Biochemist: The target is a plant norbelladine O-methyltransferase: MANPDRFINKCLLQSEGLLQITAIDVDRSNYKIGLPFIQKAGVEGKIKFIESEALPVLDKLAQEMNEDEMFDFAFVDADKENYNNYHEKLLMIVKIGGLILYDNTLWFGSIATPMNPDMPKDFNEARESIIKFNKELAADPRIELCQVCIGDGLTICRRVA

The starting minibinder is: QLPLPPLHTVYVFEFPERPKPEDSPEERRRIRRRNFSEAFAFVELFMFQGRAAQLQKALEALQ

Folding the sequences together gives this model.
């Protein structure tokens, strides 16, 4: 893994506050672990954190949103069995032409090989969820996608409808 | 390397500066490039942050 401090400082120091990010997680401690890096980069003021389950927050945003207020970009690093549910909600709030990114969609390479019964049950359940999700994305006419081999796979969806 | 407990993190981004129809094609491309470059820089940060959180939780579970 590349050194994220070096890359982030370089890119974000040249970014003069153009982004507003809402970060949603059920556990604030997950956000706190990264907070020193966010503070060192000087970008804490660009991030609004909400301690909540994501789906209810996304529902509320969809209900309250005007076209002017739609998001431009989303990144999902969450429970794999809910990726399809996040996808449906995010297609309601991310504008046409916007991007939706899903992390861990190659699942350590396991999706390209037979199931390994020696792996933990949770690993194999996530594997099956990701396989199903990838098939559903490939057939979804509302998006165009590409997958890049960064980490455990990063799928980039562009909303087209 | 074993998978770690999943996070439940979703991030949504608003670009405060968006290309306008009256902007030149070159200016529209510049604005889009800057916006998405910045967004991907945050994704790198969040991928690192998420991994660190998962590792810390795994280490605590071994205690």
């Amino acid at each position: 893994m590349a050194n994220p401090d070096r890359f982030i400082n370089k890119c974000l120091l040249q970014s003069e506050g153009l982004l507003q990010i809402t970060a949603i997680d059920v556990d604030r401690s997950n956000y706190k672990i990264g907070l020193p890096f966010i503070q060192k980069a000087g970008v804490e003021g660009k991030i609004k954190f909400i301690e909540s389950e994501a789906l209810p927050v996304l529902d509320k945003l969809a209900q309250e949103m005007n076209e002017d207020e739609m998001f431009d970009f989303a990144f999902v690093d969450a429970d794999k069995e809910n990726y399809n549910n996040y996808h449906e909600k995010l297609l309601m709030i991310v504008k046409i032409g916007g991007l939706i990114l899903y992390d861990n969609t190659l699942w350590f390479g396991s999706i390209a090989t037979p199931m390994n019964p020696d792996m933990p049950k949770d690993f194999n359940e996530a594997r099956e969820s990701i396989i199903k999700f990838n098939k559903e994305l490939a057939a979804d006419p509302r998006i165009e996608l590409c997958q890049v081999c960064i980490g455990d796979g990063l799928t980039i969806c562009r909303r087209v409808a | 390397q074993l998978p770690l407990p999943p996070l439940h993190t979703v991030y949504v981004f608003e670009f405060p500066e968006r290309p306008k129809p009256e902007d030149s094609p070159e200016e529209r491309r510049r604005i889009r490039r800057r916006n998405f470059s910045e967004a991907f820089a945050f994704v790198e940060l969040f991928m690192f942050q998420g991994r660190a959180a998962q590792l810390q939780k795994a280490l605590e579970a071994l205690q």

How does it sit?

Structural biologist: Binder residues 9 to 15 form a strand that hydrogen-bonds to two target strands, around Thr22 and Phe75. A binder helix covers a hydrophobic patch including the target's Ile21, Phe73 and Leu101. All structures and outcomes here are computed, and none is measured.

Biochemist: What does P3N/F13Y/R34Y do?

Structural biologist: It ranks far lower than the start. No reliable pose emerges, so the mutations cannot be judged separately. The binder's Phe13 had rested on the target's Leu19, Ile21 and Phe73, where a hydroxyl may be hard to bury.

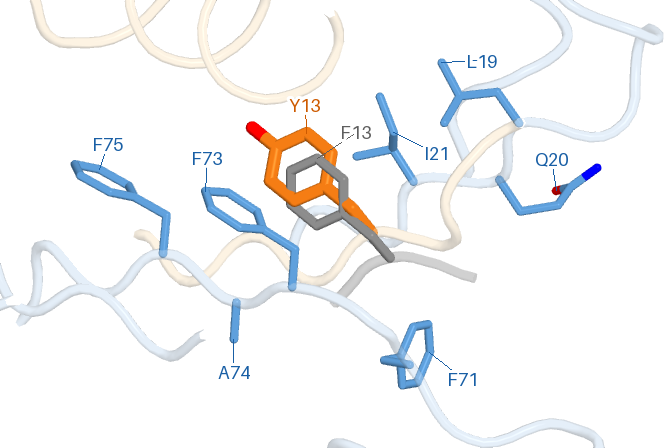
F13Y near the target's Leu19, Ile21 and Phe73, with the old side chain gray, the new one orange and target residues blue. The close-ups each come from a single predicted structure, whose polar contacts are dashed; only those that persist from model to model count as bonds in the text.

Biochemist: And A53T?

Structural biologist: Predicted affinity is essentially unchanged. Like alanine, threonine lies against the target's Asn30 and Ile33, so this helix position seems to tolerate a little more bulk.

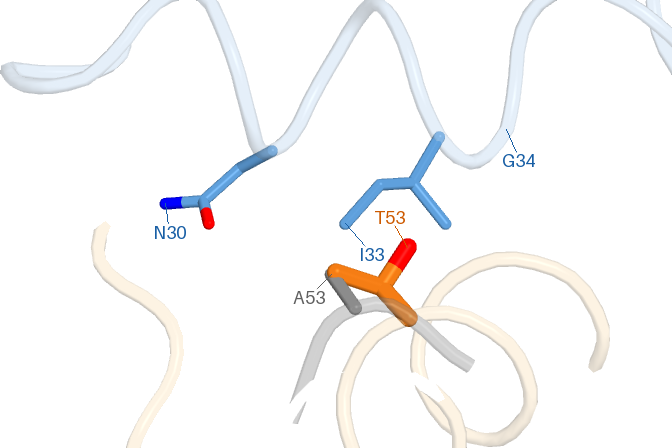
A53T beside the target's Asn30 and Ile33.

Biochemist: How about H8T?

Structural biologist: It ranks about level. This loop residue keeps its contact with the target's Val26 and trades packing on Asp79 for a hydrogen bond to Asp25, apparently an even exchange.

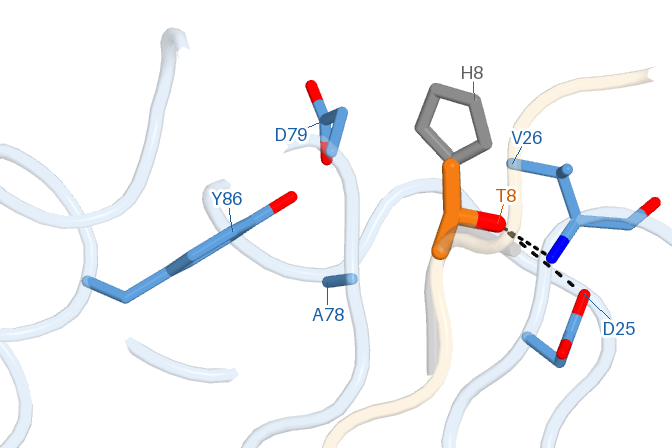
H8T with the target's Asp25, Val26 and Asp79.

Biochemist: What happens with F40N?

Structural biologist: It is expected to reduce affinity. Phenylalanine reaches from the helix to the target's Phe73, Leu99, Leu101 and Ile156, while asparagine only grazes Lys10. A small polar side chain probably leaves that greasy patch poorly covered.

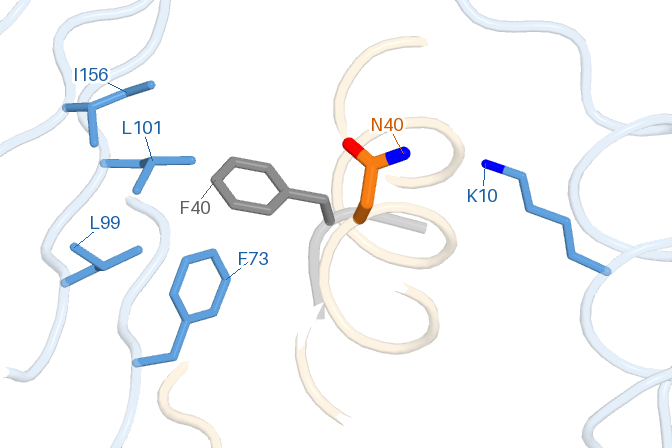
F40N among the target's Phe73, Leu99, Leu101 and Ile156.

Biochemist: And L7E/L45I/F46W?

Structural biologist: That mutant ranks much worse, and it has no dependable pose. The binder's Leu7 had a backbone bond to the target's Asp79, and its Phe46 met the target's Ile21, Ile47 and Phe75. Charge repulsion or crowding is plausible, but neither is isolated.

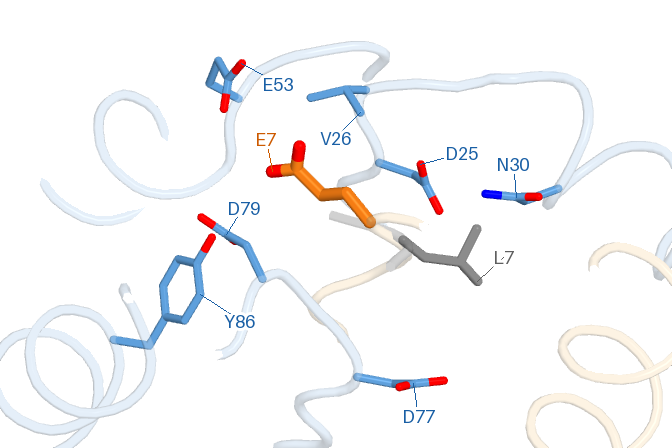
L7E near the target's Asn30, Asp77 and Asp79.

Biochemist: What about P3F alone?

Structural biologist: The predicted effect is neutral. The loop residue still touches the target's Trp107 and Phe123, exchanging Phe108 for Asp122, so an aromatic ring seems to add nothing over proline.

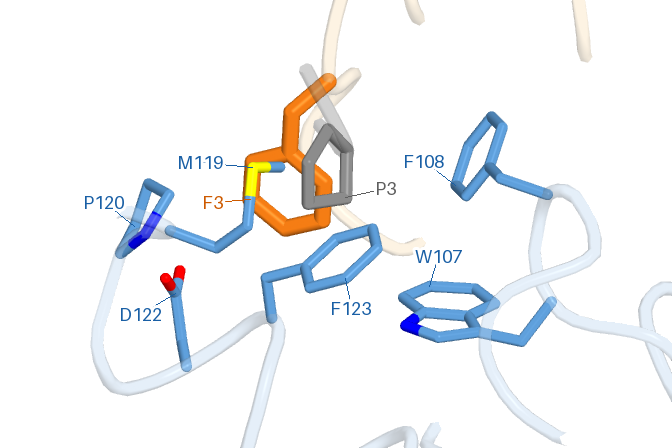
P3F by the target's Trp107, Phe108 and Phe123.

Biochemist: And P6S?

Structural biologist: The ranking hardly moves. Neither proline nor serine makes a lasting target contact from this loop position.

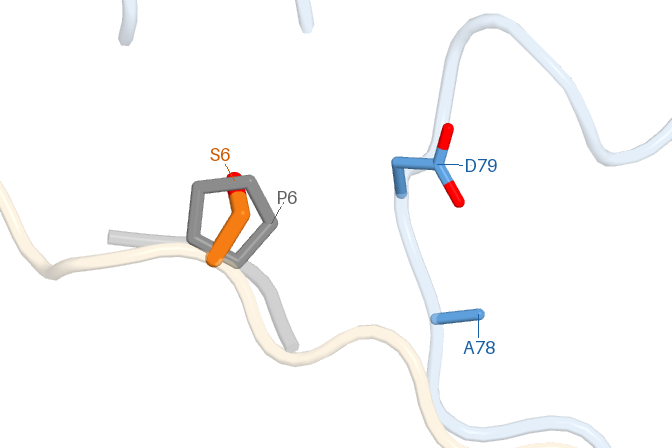
P6S near the target's Ala78 and Asp79.

Biochemist: How does P6F/F13L/K57Y fare?

Structural biologist: Predicted affinity is lower. Phenylalanine at 6 only brushes the target's Asn30, and tyrosine at 57 gives up lysine's salt bridge to the target's Asp27. Leucine keeps the partners of the binder's Phe13, though with less bulk. The lost bridge or thinner packing could be responsible.

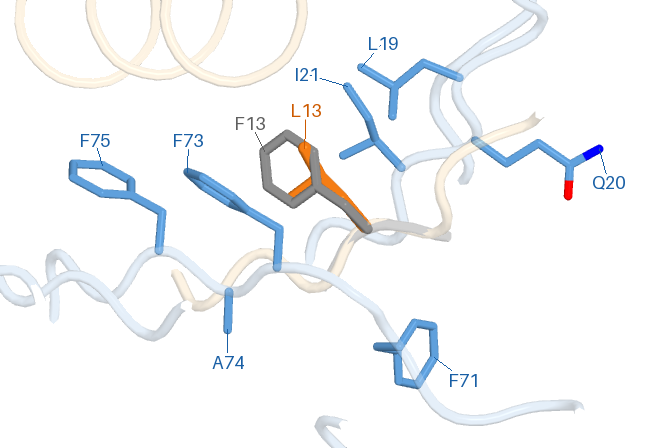
F13L beside the target's Leu19, Ile21 and Phe73.

Biochemist: What does T9S do?

Structural biologist: It ranks far higher and becomes the running best. Serine keeps the hydrogen bond to the target's Asp25 and the backbone bond to Asp77, but no longer packs against Asp25. Along the helix, the binder's Ser37, Ala41 and Phe42 gain contacts with the target's Gln14, Lys10 and Phe7, respectively. Removing the methyl may let the binder settle better, though the contacts don't fully explain so large a gain.

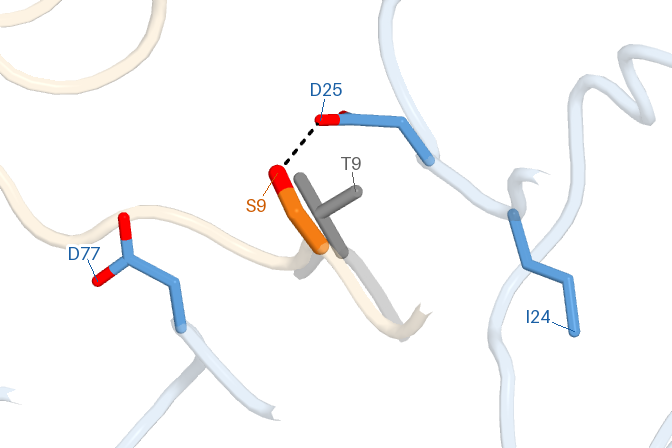
T9S with the target's Ile24, Asp25 and Asp77.

Biochemist: With Ser9 in the binder, what about Y11F?

Structural biologist: It ranks about the same as the running best. The ring stays on the target's Ala23 and Phe75 while losing Ile21, and the backbone pairing holds. The hydroxyl looks dispensable.

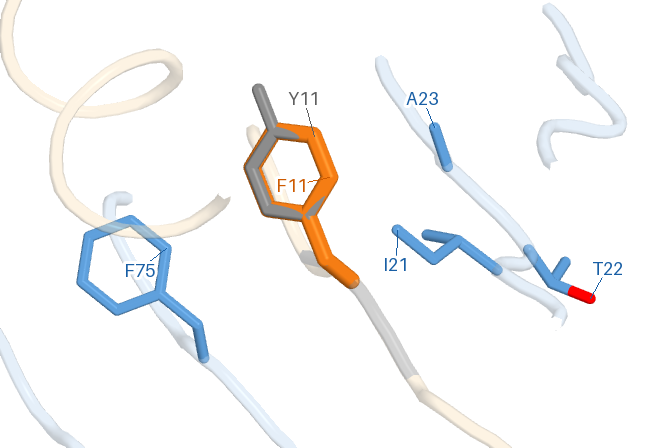
Y11F over the target's Ile21, Ala23 and Phe75.

Biochemist: And E14S?

Structural biologist: Little change in affinity is predicted. Serine loses contact with the target's Phe71 but retains the backbone bond to Gln20, which may be what matters at this strand position.

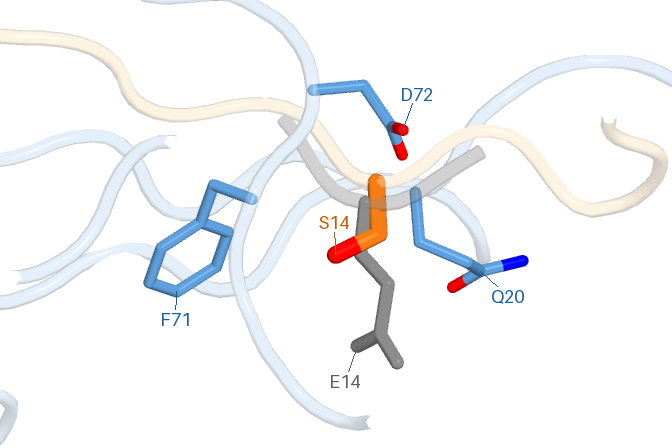
E14S near the target's Gln20 and Phe71.

Biochemist: What comes of S9G/E14K/F36W?

Structural biologist: The predicted effect is strongly negative. Glycine loses the hydrogen bond to the target's Asp25, the pose shifts, and the binder's Leu7 lets go of the target's Asp77 and Asp79. Lysine adds contacts with the target's Glu69, and tryptophan stays on its Phe73 and Leu99. I suspect the flexible glycine loosens the strand, but it isn't tested alone.

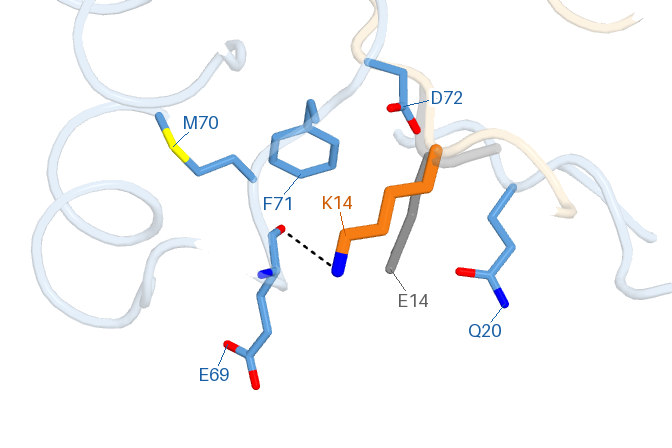
E14K with the target's Gln20, Glu69 and Phe71.

Biochemist: How about P6Q/P16M/A52L?

Structural biologist: This mutant is expected to enhance affinity, and it takes over as the running best. Glutamine gives position 6 a foothold, packing against the target's Asp79 and Lys80 and hydrogen-bonding to Glu81 and the Lys80 backbone. Methionine has the backbone NH that proline lacks, and it gains a backbone bond to the target's Leu18 and packing on Gln20. Leucine, like alanine, touches the target's Ile33. Both ends of the strand look better secured, though no single mutation can take the credit.

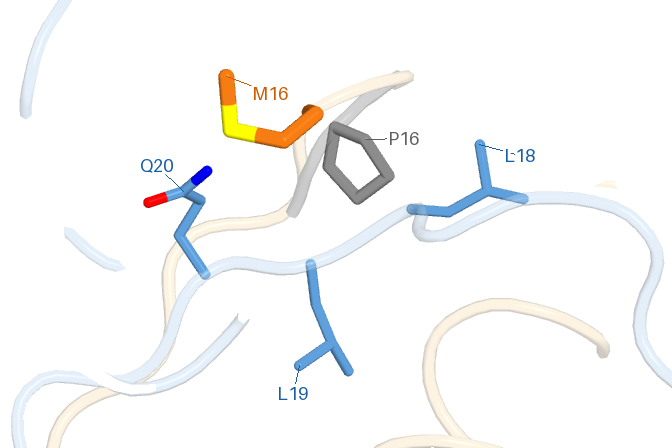
P16M alongside the target's Leu18, Leu19 and Gln20.

Biochemist: On that background, what does V12A do?

Structural biologist: Predicted affinity stays about level. Alanine stops packing against the target's Thr22 but keeps its backbone bond there and still touches Phe71, which apparently suffices.

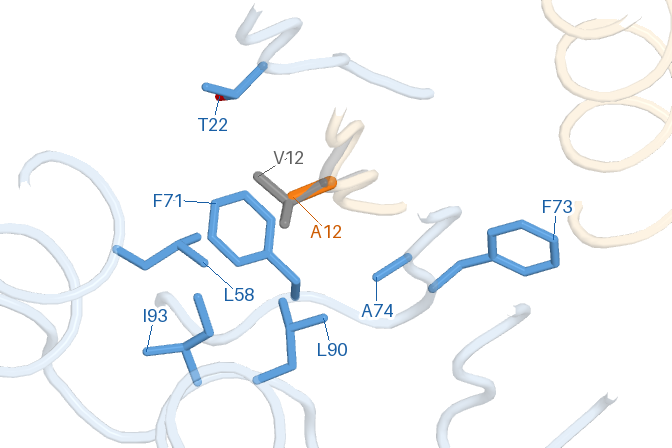
V12A near the target's Thr22 and Phe71.

Biochemist: And Q6E/S9W/M16V?

Structural biologist: It ranks far worse than the running best. Glutamate loses the hydrogen bond to the target's Glu81, which may repel it. Tryptophan keeps the hydrogen bonds at position 9 but presses on the target's Asp25, Asn30 and Asp77, and the binder's Gln49 loses the target's Asn30. Valine gives up the target's Gln20. Crowding would fit serine's advantage over threonine, but any of these mutations could contribute.

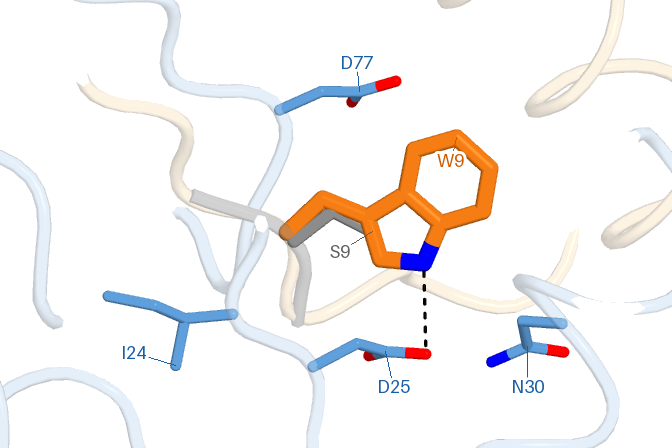
S9W among the target's Asp25, Asn30 and Asp77.

Biochemist: What about F36L?

Structural biologist: No real change in affinity is expected. Leucine holds on to the target's Phe73 and loses Leu99, so a smaller hydrophobic residue seems adequate at this helix position.

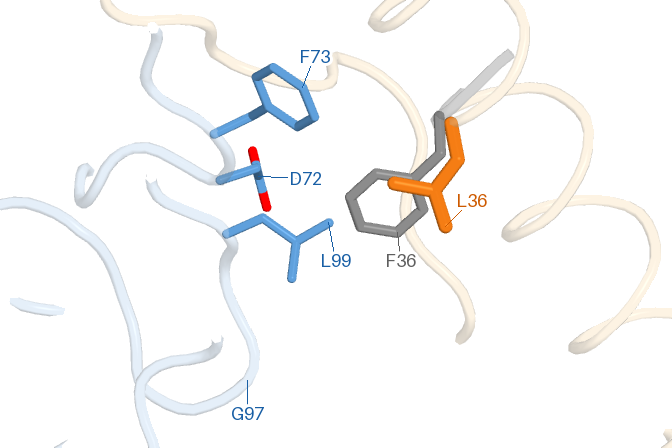
F36L by the target's Phe73 and Leu99.

Biochemist: And V10S/R18Y/G50S?

Structural biologist: Predicted affinity is much lower. Serine at 10 keeps the backbone bond to the target's Ile24 but abandons the pocket of Ala54, Leu58, Val76 and Tyr86. Tyrosine replaces arginine's salt bridge to the target's Asp72 with hydrogen bonds to Asp72 and Lys95, and serine at 50 bonds to the target's Asp77. The new bonds presumably fail to repay the lost packing or charge pair.

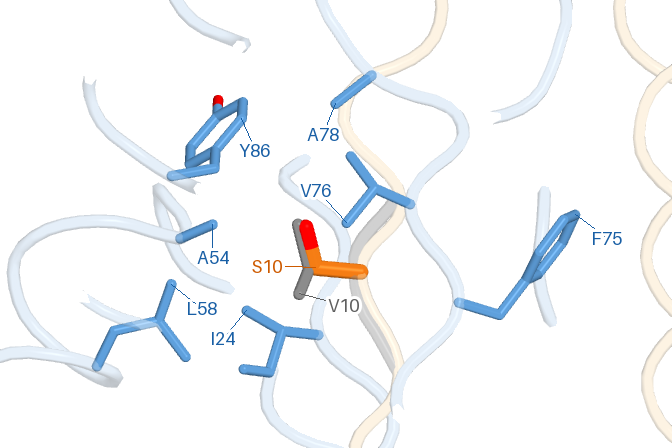
V10S with the target's Ala54, Leu58, Val76 and Tyr86.

Biochemist: Which design comes out best overall?

Structural biologist: The one carrying P6Q/T9S/P16M/A52L, which ranks far higher than the start and has a confidently predicted interface: QLPLPQLHSVYVFEFMERPKPEDSPEERRRIRRRNFSEAFAFVELFMFQGRLAQLQKALEALQ

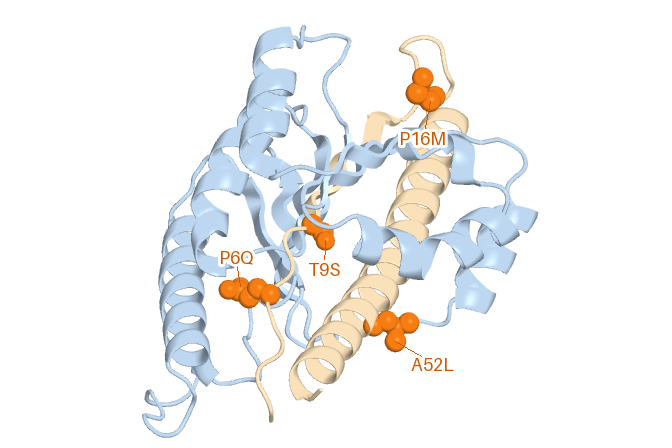
The final complex, with the target pale blue, the binder pale orange and side chains that differ from the start as orange spheres.

Biochemist: So what does this target want from a binder?

Structural biologist: The predictions favor a strand paired through its backbone on both sides, backed by a hydrophobic helix face. In the binder, the clearest preferences are serine at 9, a small hydrogen-bonding partner for the target's Asp25, and a large hydrophobic residue at 40 rather than asparagine. Gln6, Met16 and Leu52 are favored as a set.

On evidence from combined mutations, the predictions also favor keeping the binder's Val10, Phe13 and Phe46 for packing, and Arg18 and Lys57 for salt bridges. The same weaker evidence argues against glycine or tryptophan at 9, serine at 10, and glutamate at 6 or 7 beside the target's acidic residues. Binder positions 3, 8, 11, 12, 14, 36 and 53 each accept a substitution with little predicted effect.